# Fitting a minibinder to a DUF3601 domain

Aromatic rings at a protein surface favor nonpolar company, while the polar groups between them need hydrogen-bond partners once water is displaced. This site on a DUF3601 domain-containing protein from Pseudomonadota poses both demands to an 80-residue minibinder. All structures and binding outcomes here come from computation rather than measurement.

Target sequence: MTGPYEQGHWTAHGLKPHYHHLKQGERYIVSRPFTDYDGVNHPIGEQWRFLGYNYVPWHDGLSLFVSFDDQYEWHIRLCNIPEEQKDLIDTLDRYLAKVG

Starting binder: SSLTEKEKQLIEELKKIIKEAGKIIDLGSAVKDTLKALGLAKTKAGKMILGMLWQAQDNLDAKIQAMKDFIHIIEKEAAQ

Computed backbone of the complex, before any changes:
């Protein structure tokens, strides 16, 4: 995960709005802990708003853009390779639950 | 209504920039393939370099999408 970025840094001209069960503008909570591509740990109870995603095919790279505070933007990276985060990506709904 | 000549020229220039930016996207793949061929892709330094290129690619994709959205806005207003 990298950030914070100023508001609009990633979102100014749109991100892809829907990945798996994640919908742009909705809030999510970490229900199972994980470590991202950058080595940052995401513990149970972490919450953010999903801002959208981008996919970098040459790296099998899933970029999730989120906001912890609705002011700044963060960039969570997950590599879709078995020895990296493929199992996490394939079962993303087990790690991230919609906040009601 | 219809596009003005200046609007048509702007759209064509933006489309050219988008096409050239698309060619830059292949740079990340070439660097990854070279690092893999040298056995360096999974090293700490190799992952750092690929991570920097990943961030650069996300930035470039956002700018490309911005130009596409701007073209769409111009075309939509001309259709009114």
């Amino acid at each position: 995960m990298t950030g914070p970025y100023e508001q609009g840094h990633w979102t100014a001209h749109g991100l892809k709005p829907h990945y798996h069960h994640l919908k742009q503008g909705e809030r999510y909570i970490v229900s199972r802990p994980f470590t991202d591509y950058d080595g940052v740990n995401h513990p149970i109870g972490e919450q953010w708003r999903f801002l959208g995603y981008n996919y970098v095919p040459w790296h099998d790279g899933l970029s999730l853009f989120v906001s912890f505070d609705d002011q700044y933007e963060w960039h969570i990276r997950l590599c879709n390779i078995p020895e990296e985060q493929k199992d996490l990506i394939d079962t993303l709904d087990r790690y991230l639950a919609k906040v009601g | 209504s219809s596009l003005t000549e200046k609007e048509k020229q702007l759209i064509e220039e933006l489309k050219k920039i988008i096409k050239e930016a698309g060619k830059i996207i292949d740079l990340g793949s070439a660097v990854k393939d070279t690092l893999k061929a040298l056995g360096l892709a999974k090293t700490k330094a190799g992952k750092m370099i690929l991570g920097m290129l990943w961030q650069a690619q996300d930035n470039l994709d956002a700018k490309i999408q911005a130009m596409k959205d701007f073209i769409h806005i111009i075309e939509k207003e001309a259709a009114q």

Each mutant is built on the working design, the best so far, and compared with it. Swaps always refer to binder residues.

## Helix 3 and the following loop

Problem: Is the Gln55Met, Asp58Ile mutant predicted to gain or lose affinity?

Solution: It is predicted to lose affinity. Binder Gln55, in helix 3, hydrogen-bonds to target Tyr5, and Asp58, in the following loop, to target Asn54, Ser63 and His75. Nonpolar replacements presumably forfeit those bonds, but the mutant has no reliable modelled position, and neither swap can be singled out.

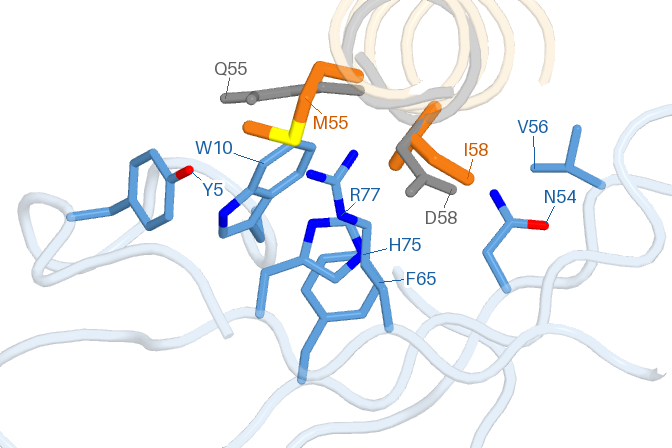
Asp58Ile and Gln55Met appear near target Tyr5, Asn54 and His75, with old side chains gray, new ones orange and target residues blue. The close-ups each come from a single predicted structure, whose polar contacts are dashed; the text follows the consensus of the predictions, so the two can differ.

Problem: What is the predicted net effect of Gly51Asp with Asp58Met?

Solution: A large net loss in predicted binding. In helix 3, the backbone of binder Gly51 hydrogen-bonds to target Arg77. Adding a side chain there while removing Asp58's polar group may unsettle the fit, though the complex is too uncertain to show how.

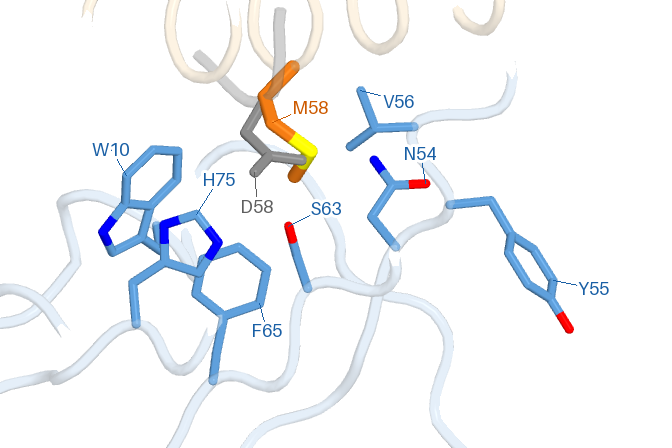
Asp58Met is shown among target Trp10, Asn54, Ser63 and His75.

## Helix 2, the loop and helix 4

Problem: Is predicted binding better after Gly28Gln, or not?

Solution: Yes, it is predicted to be better, and this becomes the working design. Binder Gly28, in helix 2, only grazes target Trp58, whereas glutamine rests against it. Hydrogen bonds also form from binder Lys32 to target His59 and from binder Gln57 to target Trp58. These gains apparently outweigh Lys32's lost salt bridge to target Asp60.

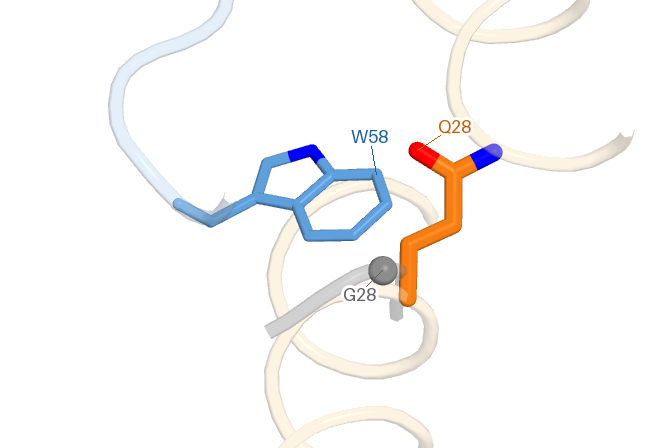
Gly28Gln is shown beside target Trp58.

Problem: What is the expected binding outcome of Asp58Phe?

Solution: Much diminished binding is expected. Phenylalanine cannot reproduce the aspartate's hydrogen bonds to target Asn54, Ser63 and His75, on which this working design may depend. No dependable model shows where the ring goes.

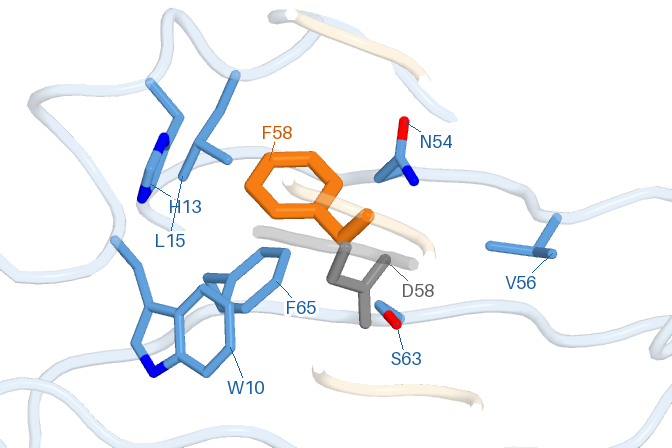
Asp58Phe is shown with target Trp10, Asn54, Ser63 and Phe65.

Problem: Is the Gln28Ile mutant predicted to gain or lose affinity?

Solution: It is predicted to lose affinity. Isoleucine still lies against target Trp58, but binder Lys32 loses contact with target His59, and binder Lys47 loses its salt bridge to target Glu84. The cost therefore seems indirect.

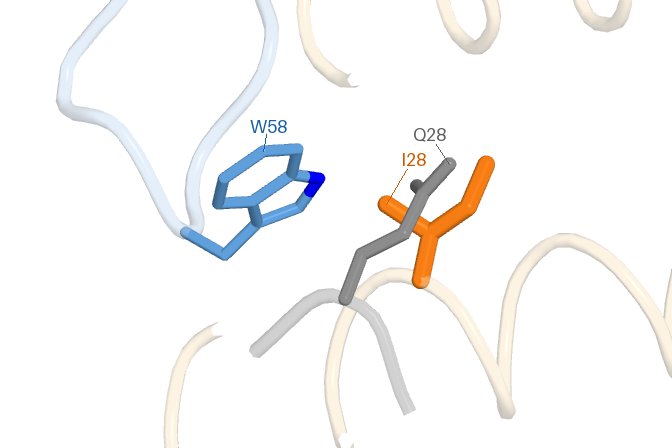
Gln28Ile is shown next to target Trp58.

Problem: What net effect is predicted for Lys63His?

Solution: A net loss in predicted binding. Binder Lys63, in helix 4, has no lasting target partner. Histidine reaches target His13, but the hydrogen bond from binder Gln57 to target Trp58 disappears, suggesting that a new contact can cost more than it brings.

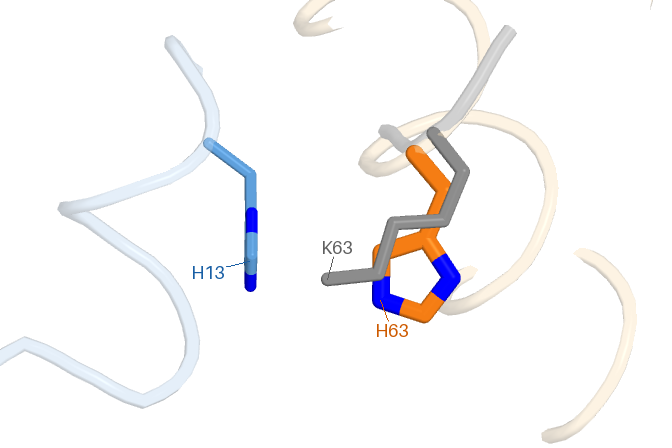
Lys63His is shown beside target His13.

Problem: Does modelled binding improve after Gly51Tyr with Lys63Tyr, or not?

Solution: No, it is predicted to be far worse. Binder Gly51 lies close enough to bond to target Arg77 through its backbone, so a bulky ring might crowd that spot. However, the mutant cannot be placed reliably, and the swap at position 63 may share the blame.

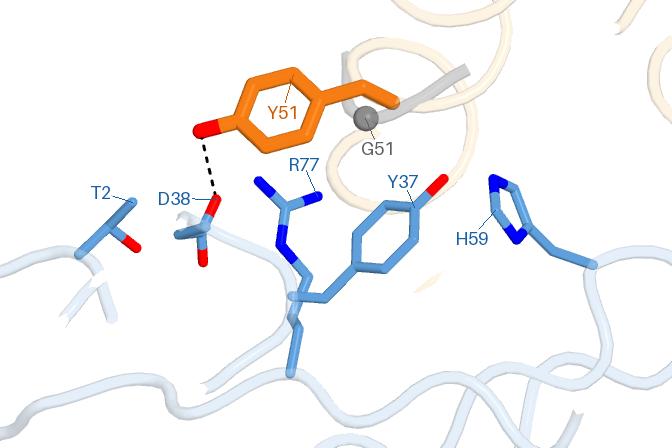
Gly51Tyr is shown among target Tyr37, His59 and Arg77.

Problem: What binding outcome is expected from Gln28Gly with Leu60Lys?

Solution: Improved binding is expected, and both swaps carry forward. Glycine gives up most contact with target Trp58, and binder position 60, in helix 4, has no consistent partner before or after. The binder shifts: its Leu50 and Trp54 now meet target Trp58, and its Gln57 bonds to the backbone of target His9. Meanwhile, binder Ser29 leaves target Trp58 and binder Lys32 leaves target His59. The new seating may explain the gain, but neither swap can claim it alone.

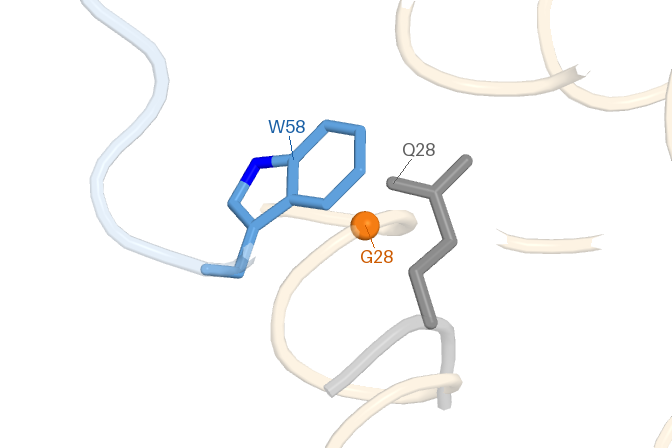
Gln28Gly is shown alongside target Trp58.

## Across the target's strands

Problem: Is the Trp54Arg, Gln55Asp mutant predicted to gain or lose affinity?

Solution: It is predicted to lose a great deal. Binder Trp54, in helix 3, nestles among target Tyr37, Val56, Trp58, His59, Gly61, Leu62, Arg77, Leu78 and Cys79, and hydrogen-bonds to target Ser63. Arginine adds hydrogen bonds, and Asp55 forms a salt bridge with target Arg77, yet the binder moves and loses packing against target Tyr37, Leu62, Leu78 and Cys79. The polar gains seem a poor trade for that snug fit.

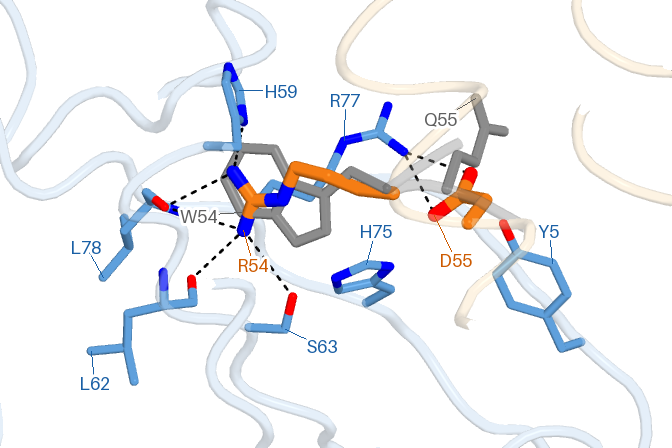
Trp54Arg and Gln55Asp are shown with target His59, Ser63, His75 and Arg77.

Problem: What is the predicted net effect of Ile25Pro with Asp58Phe?

Solution: A large net gain in predicted binding, making this the working design. By now binder Asp58 merely brushes target Asn54, while phenylalanine settles against target Trp10, His13, Leu15, Asn54 and Phe65. Binder Gln55 gains hydrogen bonds to target Thr2 and His75, and binder Gln57 trades target His9 for Asn54.

Asp58Phe fares badly in the earlier background, so the difference may be that aspartate now has no hydrogen bonds to surrender. Pro25 makes no steady contact but could stiffen its loop, so the credit belongs to the pair.

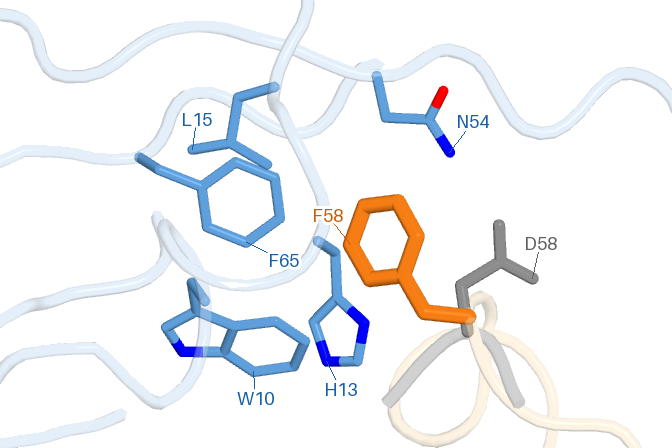
Asp58Phe is shown among target Trp10, His13, Leu15, Asn54 and Phe65.

Problem: Is predicted binding better after Gln55Glu, or not?

Solution: Not better; it is predicted to be about the same, and Gln55 stays. Glutamate keeps the hydrogen bonds to target Thr2 and His75, adding one to target Tyr5 and a salt bridge with target Arg77. The cost of stripping water from a charge may cancel these gains.

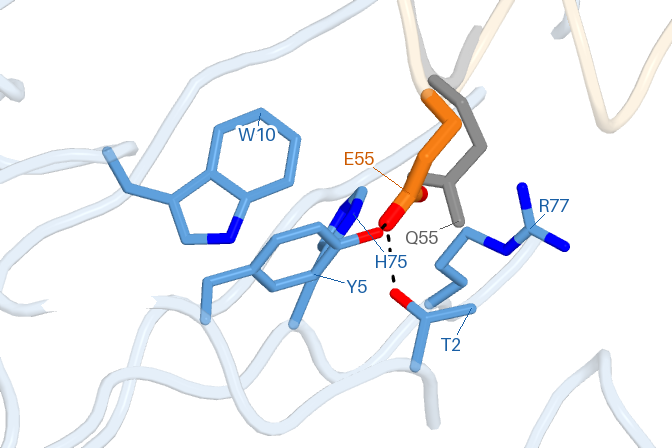
Gln55Glu is shown with target Thr2, Tyr5, His75 and Arg77.

Problem: What is the expected binding outcome of Asp26Ile with Trp54Tyr?

Solution: Greatly diminished binding is expected. Binder Asp26, in a loop, only skims target Trp58, whereas binder Trp54 is extensively engaged. Tyrosine's smaller ring is thus the likelier cause, though the swaps come together and yield no trustworthy complex.

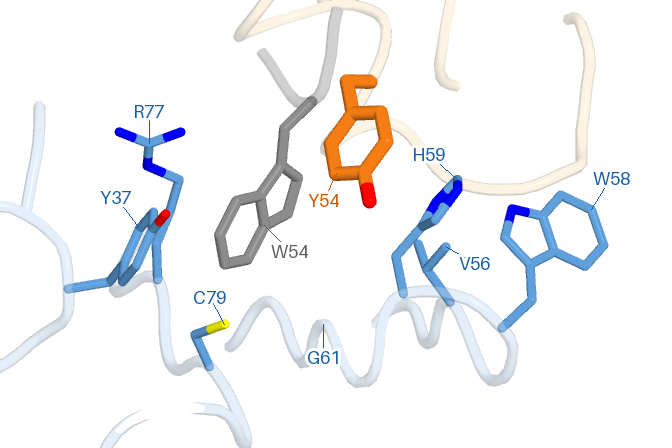
Trp54Tyr is shown among target Tyr37, Val56, His59 and Arg77.

Problem: Is the Gly51Asp, Phe58Tyr mutant predicted to gain or lose affinity?

Solution: Likely neither; predicted affinity stays about the same, and the working design stands. Tyrosine touches the same target residues as phenylalanine. Binder Asp51 keeps the backbone bond to target Arg77 and adds hydrogen bonds to target Tyr37 and His59, so glycine appears dispensable in this setting.

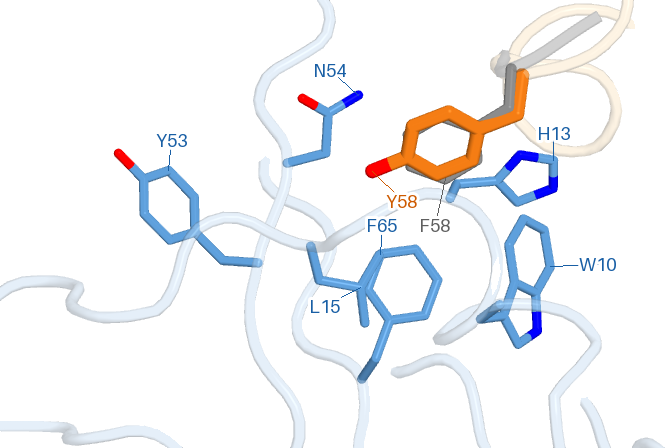
Phe58Tyr is shown with target Trp10, His13, Leu15 and Phe65.

Problem: What net effect is predicted for Phe58Met?

Solution: A net loss in predicted binding. Methionine retains target His13 but lets go of target Trp10, Leu15, Asn54 and Phe65. A flexible chain seems to cover this patch less well than a flat ring.

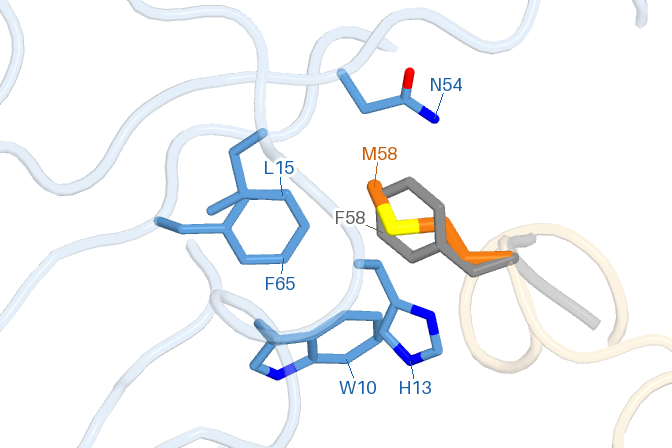
Phe58Met is shown near target Trp10, His13, Leu15 and Phe65.

Problem: Does modelled binding improve after Trp54Leu, or not?

Solution: No, it is predicted to be far worse, with no convincing placement. Leucine cannot donate tryptophan's hydrogen bond to target Ser63 and is probably too small to span the pocket lined by target Tyr37, Val56 and Cys79. This lone swap suggests that being hydrophobic is not enough here.

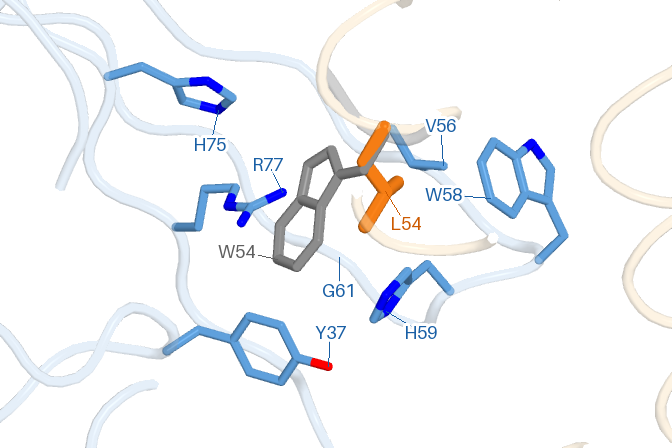
Trp54Leu, overlaid on the working design's pose, is shown among target Tyr37, Val56, His59 and Arg77.

Problem: What binding outcome is expected from Lys32Tyr with Gln57Thr?

Solution: Binding is expected to be much weaker. Tyrosine still leans on target Trp58 but lacks lysine's hydrogen bond to its backbone. In the binder loop, Gln57 bonds to target Asn54 and Ser63 and touches target Val56, while the shorter threonine meets target Trp10 instead. Binder Gln55 also loses its bond to target His75. The missing hydrogen bonds plausibly explain the drop, though each swap's share is unknown.

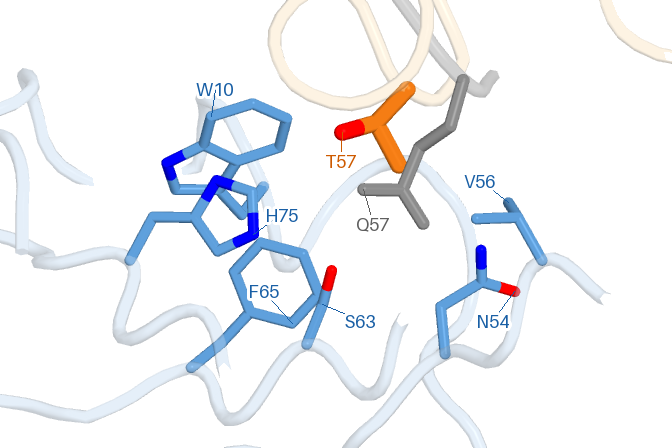
Gln57Thr is shown with target Trp10, Asn54, Val56 and Ser63.

## The whole interface

The best design overall carries Ile25Pro, Asp58Phe and Leu60Lys, with position 28 back at glycine. Its predicted binding is far better than the start's, and its interface is modelled with confidence.

Final binder: SSLTEKEKQLIEELKKIIKEAGKIPDLGSAVKDTLKALGLAKTKAGKMILGMLWQAQFNKDAKIQAMKDFIHIIEKEAAQ

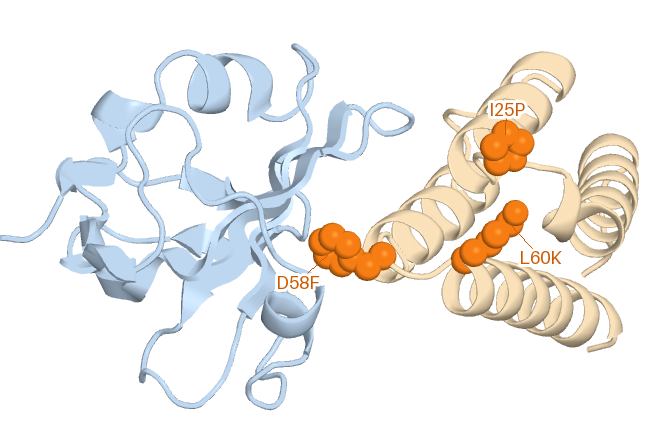
The final complex shows the target in pale blue and the binder in pale orange, with side chains that differ from the start as orange spheres.

The predictions favor two aromatic anchors on the binder. Tryptophan at 54 fills the pocket around target Val56, Leu62 and Arg77 while bonding to target Ser63. Phenylalanine at 58 covers target Trp10, His13, Leu15 and Phe65, and tyrosine appears acceptable too, but these rings are favored only in the background containing Pro25, Gly28 and Lys60.

Around the anchors, the models favor hydrogen-bonding side chains on the binder: glutamine or glutamate at 55, glutamine at 57 and lysine at 32. Binder Leu50 and Leu53 cover target Trp58, and the backbone at 51 bonds to target Arg77. The predictions argue against replacing binder Trp54, trading the ring at 58 for a flexible chain or, less certainly, putting a bulky ring at 51 or shortening the side chain at 57.